# Designing a minibinder for a cyanobacterial methyltransferase

How can a small helical protein cover a surface where greasy side chains lie among positive charges? This site on a type 12 methyltransferase from Cyanophyceae mixes aromatic rings and leucines with lysines and arginines, across both helices and loops. A partner has to bury the nonpolar parts while leaving the charges paired or in water.

The target, possibly one domain of the protein: MRFLKMIRYDYNLWVRIITNRECFKLLKELELSKLNALEISGNRYRQLGFQSYTQVNYPEFDICKERLPQTFNIIIAEQVFEHLLWPYRAGKNVYDMLEPGGYFLISTPFLVRIHNCPVDCSRWTETGLKYLLAECGFPLESIRTSSWGNRECVKANFKDWVLFGWYRPLHNEPNYPVQVWALAQKQQVRS

The starting binder, 64 residues long: MKKPKKTLKKIQDLIKKLEEGGENASGEDYLDLMLAISEMYEEHDKYPKDPEMQKIFKEFLKAL

Predicted structure:
């Protein structure tokens, strides 16, 4: 399987290096082999040894309009929500597909150029993403948000996605995020 | 550059282990590889102009 070549391609994009690291760190905190996972429009996390792994893709599955009949312990949407016409409906569908105590891992860009796939609709700050998720039903105190970016990364990516390399720093300037992400947890069941 | 050399060794060992394991490859080893790759990028960012770091990073990219 050629998944290692895909890692090199995906991990060399300057805009994604820190977000990828931090999302994997969040997942490291979880007992993945006990979690039934759904990944929406992506497959980066397929090989992590979840108890079960389901993938859905647009347009065959539209998270804005529908849910699967199953529930999951974790749902992952990496670089999806910026493309959704109805992100609040999608977030509510995610919430409804989670078991009690289940997790939602989401990442989405902020200070990057418009990129239609097939459309580009939304950008959220950390606070914006937090309150989007809270409106979908996640307890506010369970929503952990982060962001990363710097002005050099913002400027360098105006025309084309650039690869990480010399003189392309990874320091964070909080007012200039290129990526925002969150891990939210649905309410757990009381005894 | 002790830490970047150790990180590179870990990456190389995990890649070999994962490739040899095929369908039986551990998901935990896969996660450890992803985290080690991320650590290599951070270690590079600390010393991007150091010739030893540049050599280590070039070898890292070859391992991928």

All structures here are computed models, and every outcome is a prediction from an interface score, with nothing measured.

The binder's second helix runs along the target's Tyr11, Arg21, Phe24 and Lys28, while its third lies near the target's Phe164 and Trp166. Mutated residues always belong to the binder, and the residues they touch belong to the target. Each mutant is made from the running best and compared with it, beginning with the starting binder.

1. His44, in helix 2, rests against Phe164. What does His44Ala do? Result: the mutant is superior by the score and becomes the running best. Ala44 only grazes Phe164 and Trp166, but the binder's Met53 and Phe57 now pack against Trp166. Removing the histidine ring probably lets helix 3 settle against the tryptophan.

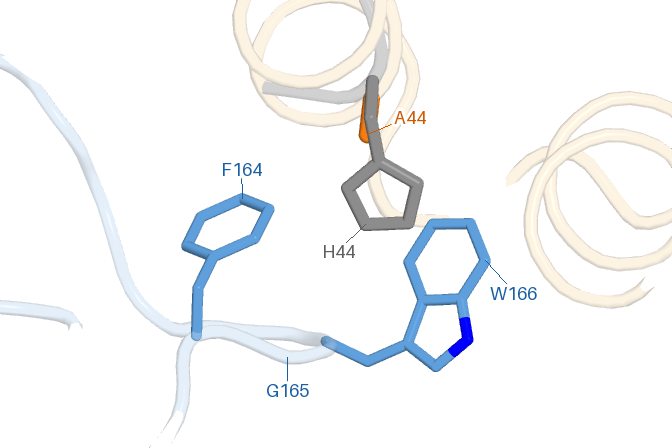
His44Ala beside the target's Phe164, Gly165 and Trp166, with the old side chain gray, the new one orange and target residues blue. Throughout, dashed lines are the polar contacts of just the one model drawn; a bond that most other predictions lack is treated as absent in the text.

2. Gln54, in helix 3, lies against Trp166. How does Gln54His compare? Result: by the score it is superior, and it is carried forward. His54 keeps the contact, and the binder's Asp45 gains one with Pro169. A flat imidazole may suit the indole ring better than a flexible amide does.

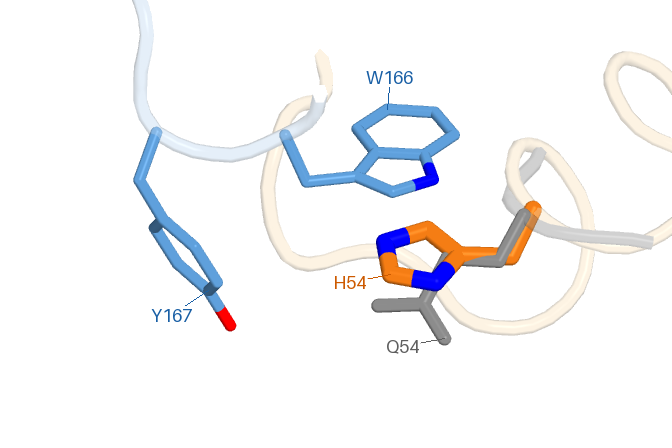
Gln54His with the target's Trp166 and Tyr167.

3. Leu33, in helix 2, just brushes Leu4. What follows from Leu33Tyr? Result: the mutant is inferior by the score and is dropped. Tyr33 does pack against Leu4, but the binder's Ala44 loses contact with Phe164. The larger ring may shift the helix, gaining at one end and losing at the other.

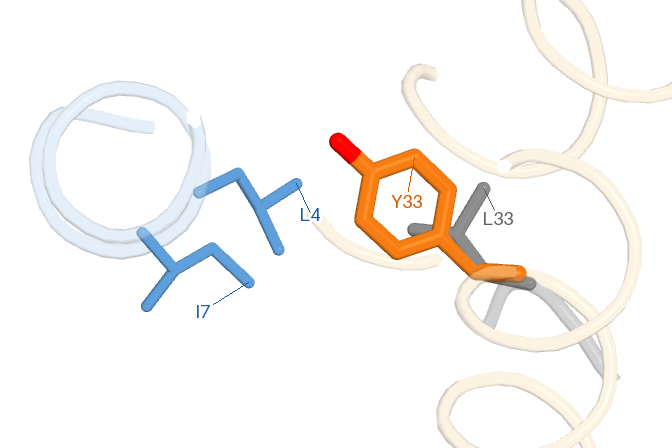
Leu33Tyr near the target's Leu4 and Ile7.

4. Pro48, in the loop after helix 2, lightly touches Trp166 and Tyr167. How does Pro48Ala fare? Result: superior by the score, it takes over as the running best. Ala48 packs against Trp166, perhaps because a loop freed of proline's rigid ring can move closer.

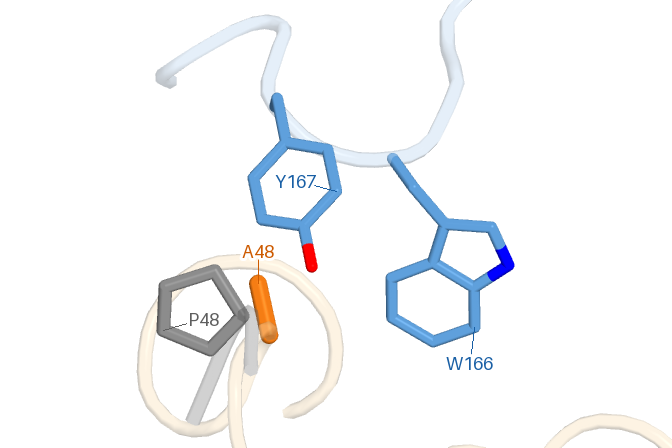
Pro48Ala with the target's Trp166 and Tyr167.

5. Ala36, in helix 2, has no lasting target contact, and Leu61, in helix 3, grazes Arg8. What happens with Ala36Ser and Leu61Lys together? Result: the pair is superior by the score, and both mutations join the running best. Ser36 also has no lasting contact, and Lys61 merely brushes Asn12. These contacts do not explain the gain, and neither mutation can be credited alone.

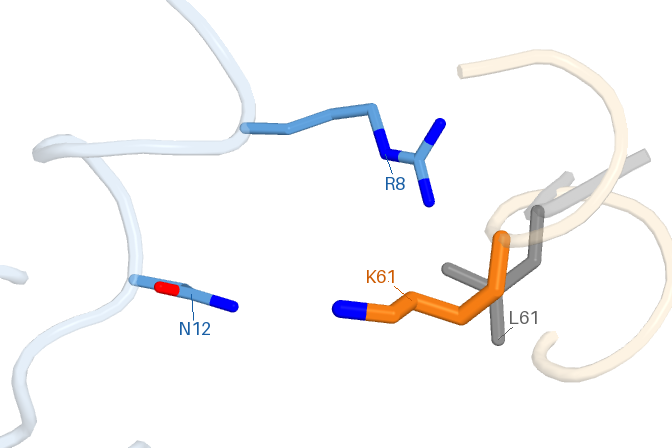
Leu61Lys near the target's Arg8 and Asn12.

6. In helix 2, Leu31 sits against Phe24, Lys28 and Leu48, and Ser38 against Arg21. What do Leu31Ile and Ser38Arg do? Result: the score rates this mutant far inferior, and it is discarded. The model cannot place the binder reliably. Isoleucine branches nearer the backbone, and Arg38 would bring positive charge up to Arg21, so either could be responsible.

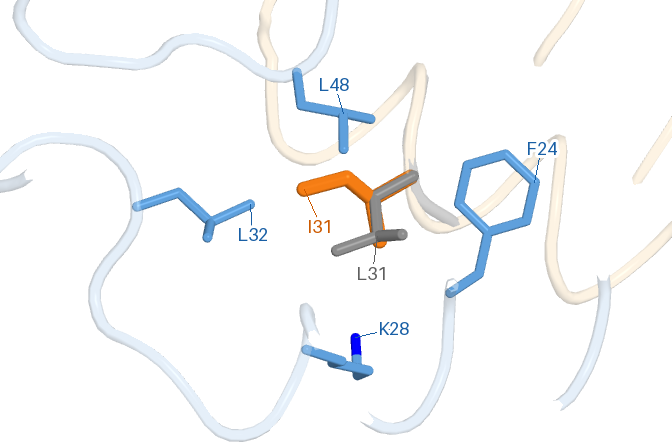
Leu31Ile, laid onto the earlier design's pose, with the target's Phe24, Lys28, Leu32 and Leu48.

7. Leu35, in helix 2, packs against Phe24, Lys25 and Lys28. What is the effect of Leu35Phe? Result: it is far inferior by the score and is not kept. Phe35 retains both lysines and reaches Arg21, but loses Phe24. Being nonpolar is apparently not enough here, and shape seems to matter too.

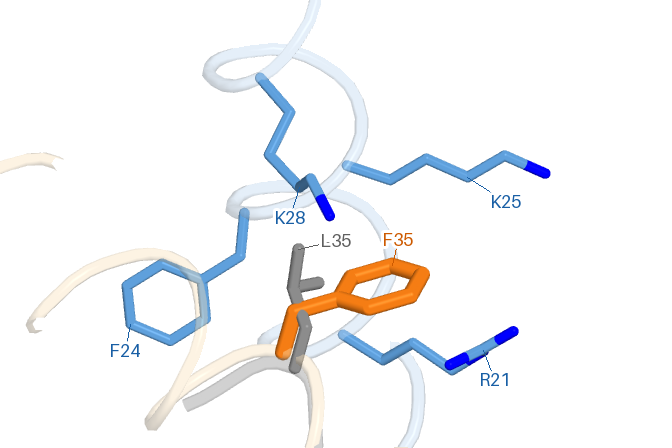
Leu35Phe among the target's Arg21, Phe24, Lys25 and Lys28.

8. Gly27, in helix 2, skims Gln47, Leu48 and Gly49. How does Gly27Glu compare? Result: the mutant is far inferior by the score, leaving the running best unchanged. No dependable binding arrangement emerges. Glycine probably allows a close approach to this target loop, which a long, charged side chain would obstruct.

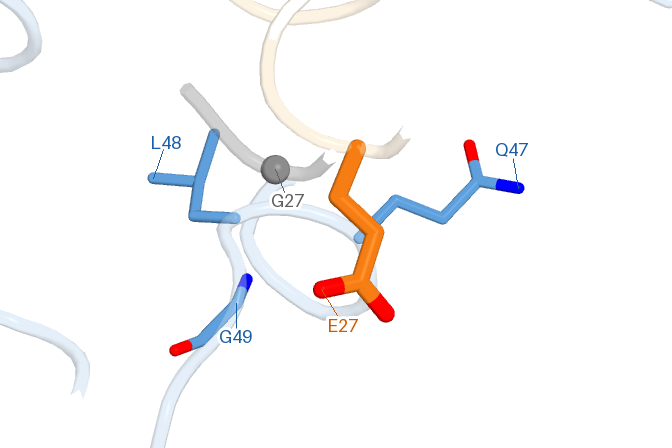
Gly27Glu beside the target's Gln47, Leu48 and Gly49.

9. Tyr41, in helix 2, nestles among Tyr11, Asn12, Ile17 and Phe164. What comes of Tyr41Lys? Result: far inferior by the score, it is set aside. The binder's position becomes uncertain. Lysine lacks the broad ring that spans these neighbors and would likely put a charge in largely nonpolar surroundings.

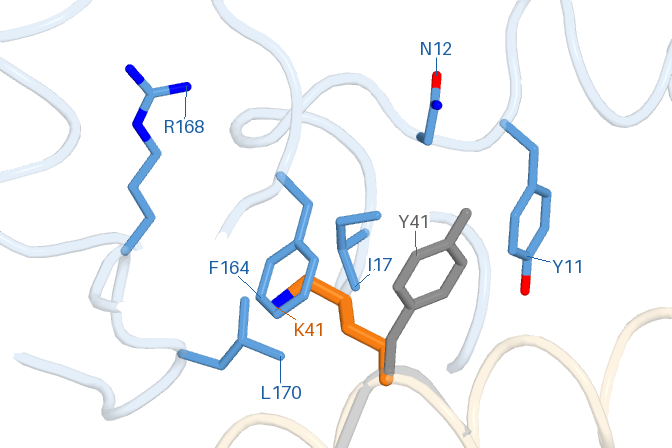
Tyr41Lys, laid onto the earlier design's pose, with the target's Tyr11, Asn12, Ile17 and Phe164.

10. Leu31 touches Phe24, Lys28 and Leu48, while Phe57, in helix 3, leans on Trp166. How do Leu31Tyr and Phe57Ile fare? Result: by the score the pair is far inferior, and neither is kept. The model finds no convincing placement. Tyrosine may crowd one patch while isoleucine gives up aromatic contact at the other, but the effects cannot be separated.

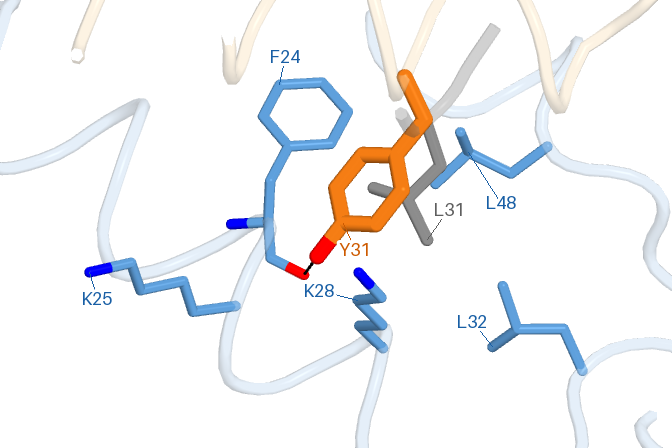
Leu31Tyr with the target's Phe24, Lys28 and Leu48.

11. Gly27 skims the loop around Leu48, a residue that Leu31 shares with Phe24 and Lys28 as its contacts. What about Gly27Ala with Leu31Met? Result: this mutant is far inferior by the score and is dropped. Ala27 packs against Leu48 and Met31 keeps all of leucine's partners, but the binder's Leu35 loses Lys25. The added methyl or the longer chain may nudge the helix, though the contacts hardly account for so large a fall.

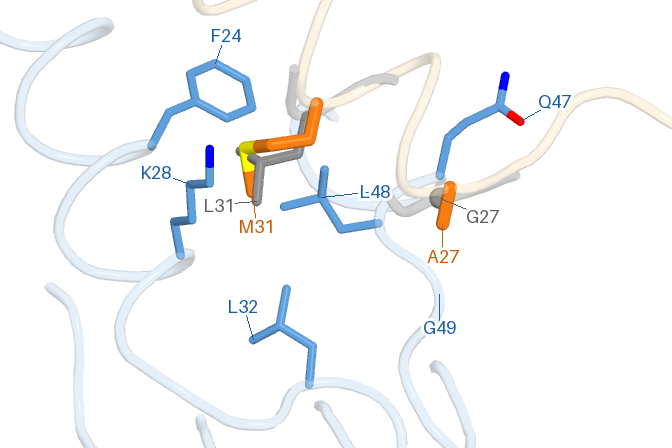
Gly27Ala and Leu31Met with the target's Phe24, Lys28, Gln47, Leu48 and Gly49.

12. Tyr41 contacts Tyr11, Asn12, Ile17 and Phe164, and Lys49, in the binder's loop, grazes Tyr167. What do Tyr41Arg and Lys49Ile give? Result: the score marks the mutant far inferior, so it is discarded. It has no reliable modeled position. Given mutant 9, losing the tyrosine is the likelier cause, although Ile49 is not tested alone.

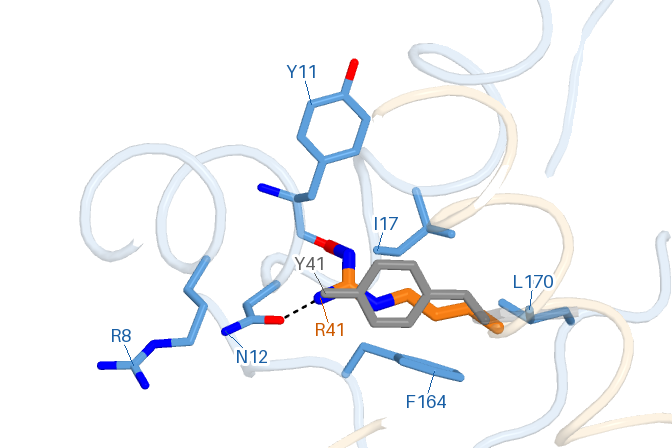
Tyr41Arg among the target's Tyr11, Asn12, Ile17 and Phe164.

13. Ala44 now packs against Phe164 and Trp166, and Met53, in helix 3, against Trp166. How do Ala44Gln and Met53Phe compare? Result: they are far inferior by the score, and the running best stands. Both keep their partners, and Gln44 adds a hydrogen bond to the backbone of Gly165. However, the binder's Asp45 loses Pro169 and its Ala48 loses Trp166. Extra bulk at either position may hold the target loop away, at a cost that one hydrogen bond does not repay.

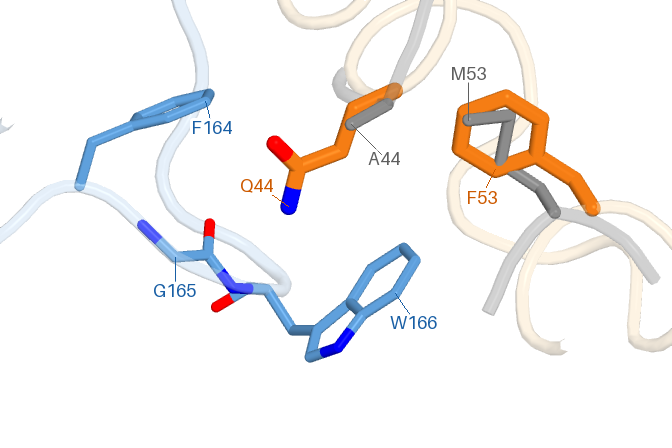
Ala44Gln and Met53Phe beside the target's Phe164, Gly165 and Trp166.

14. Glu42, in helix 2, lies against Arg21 and forms a salt bridge with it. What does Glu42Arg do? Result: it proves far inferior by the score and is not kept. Arg42 still touches Arg21, and the binder's Leu33 gains contact with Phe3. Two positive charges now face each other, so repulsion in place of attraction probably explains the loss.

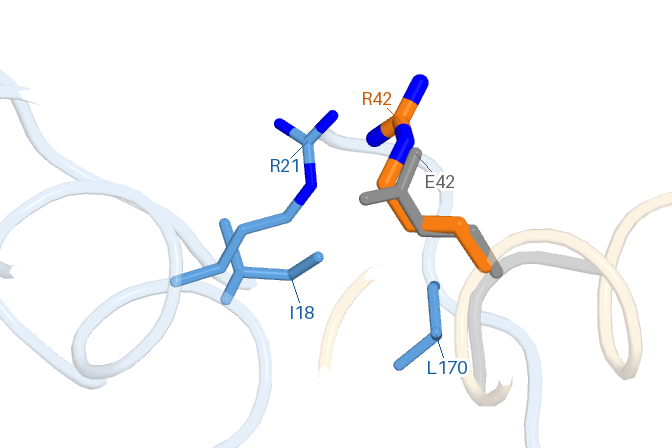
Glu42Arg with the target's Ile18, Arg21 and Leu170.

15. Leu35 covers Phe24, Lys25 and Lys28. How does Leu35Gln fare? Result: the mutant is far inferior by the score and is set aside. Gln35 only brushes the lysines and, like Phe35, misses Phe24. A polar amide seems a poor cover for that ring and the lysines' hydrocarbon stems.

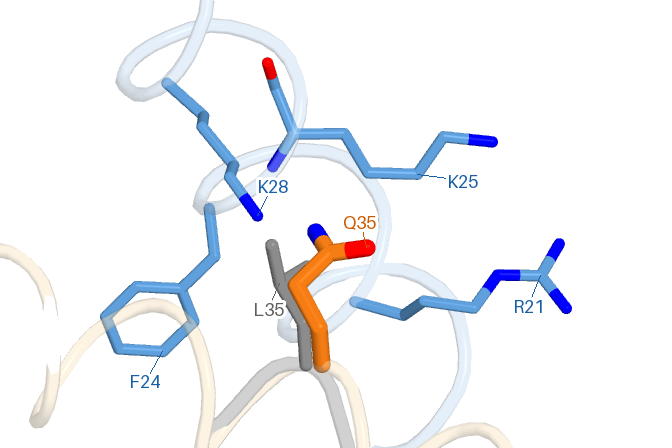
Leu35Gln among the target's Arg21, Phe24, Lys25 and Lys28.

16. Tyr41 links Tyr11, Asn12 and Ile17 with Phe164. What is the effect of Tyr41Glu? Result: by the score it is far inferior, and it is dropped. The model cannot settle on a binding arrangement. Since negative and positive replacements both fare badly, the position appears to favor an uncharged ring.

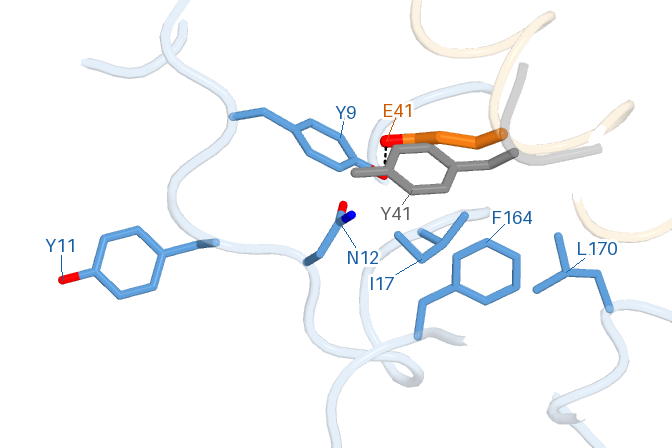
Tyr41Glu with the target's Tyr11, Asn12, Ile17 and Phe164.

17. Leu31 rests on Phe24, Lys28 and Leu48, and Ala44 on Phe164 and Trp166. What happens with Leu31Trp and Ala44Met? Result: the pair is far inferior by the score, and neither is carried forward. The binder has no trustworthy placement. Both mutations add bulk where the surfaces already meet, so either might force them apart.

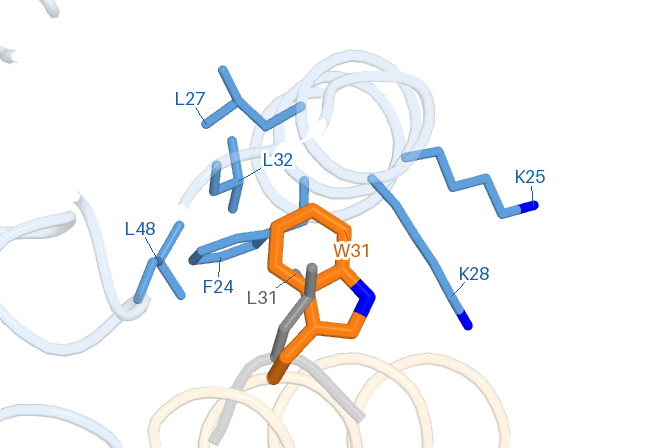
Leu31Trp with the target's Phe24, Lys28, Leu32 and Leu48.

The best design overall is mutant 5, carrying Ala36Ser, His44Ala, Pro48Ala, Gln54His and Leu61Lys. It is far superior to the start by the score, and its interface is predicted with confidence.

Its sequence: MKKPKKTLKKIQDLIKKLEEGGENASGEDYLDLMLSISEMYEEADKYAKDPEMHKIFKEFKKAL

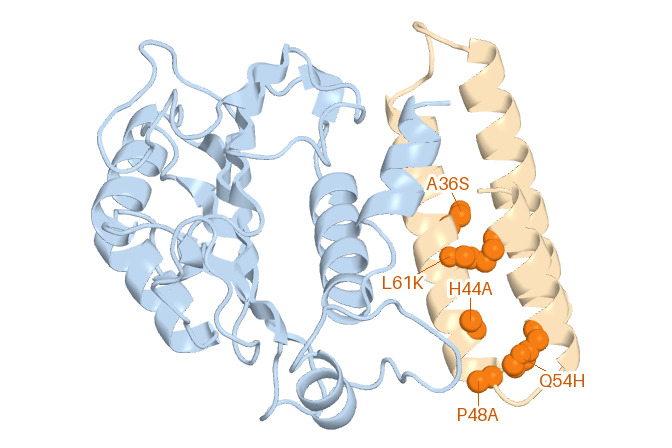
The whole final complex, with the target pale blue, the binder pale orange and side chains that differ from the start as orange spheres.

What does this target want from a binder? The predictions favor a nonpolar face on helix 2, with Tyr41 among the target's Tyr11, Ile17 and Phe164, and Leu31 and Leu35 over its Phe24. The evidence for Leu31 is weaker, because it is only ever changed alongside another residue. The binder's Tyr30 and Met34 extend this face but are untested. Acidic side chains suit the neighboring charges: the binder's Glu42 pairs with the target's Arg21, and its Asp32, also untested, with Lys28.

Around the target's Trp166, the predictions favor small alanines at binder positions 44 and 48, with Met53, His54 and Phe57 packed against the indole. They also favor keeping the binder's Gly27 where it approaches the target's Leu48 loop. They argue against a charge at binder position 41, a positive side chain facing the target's Arg21, a polar or aromatic replacement for Leu35, and added bulk where the surfaces already fit.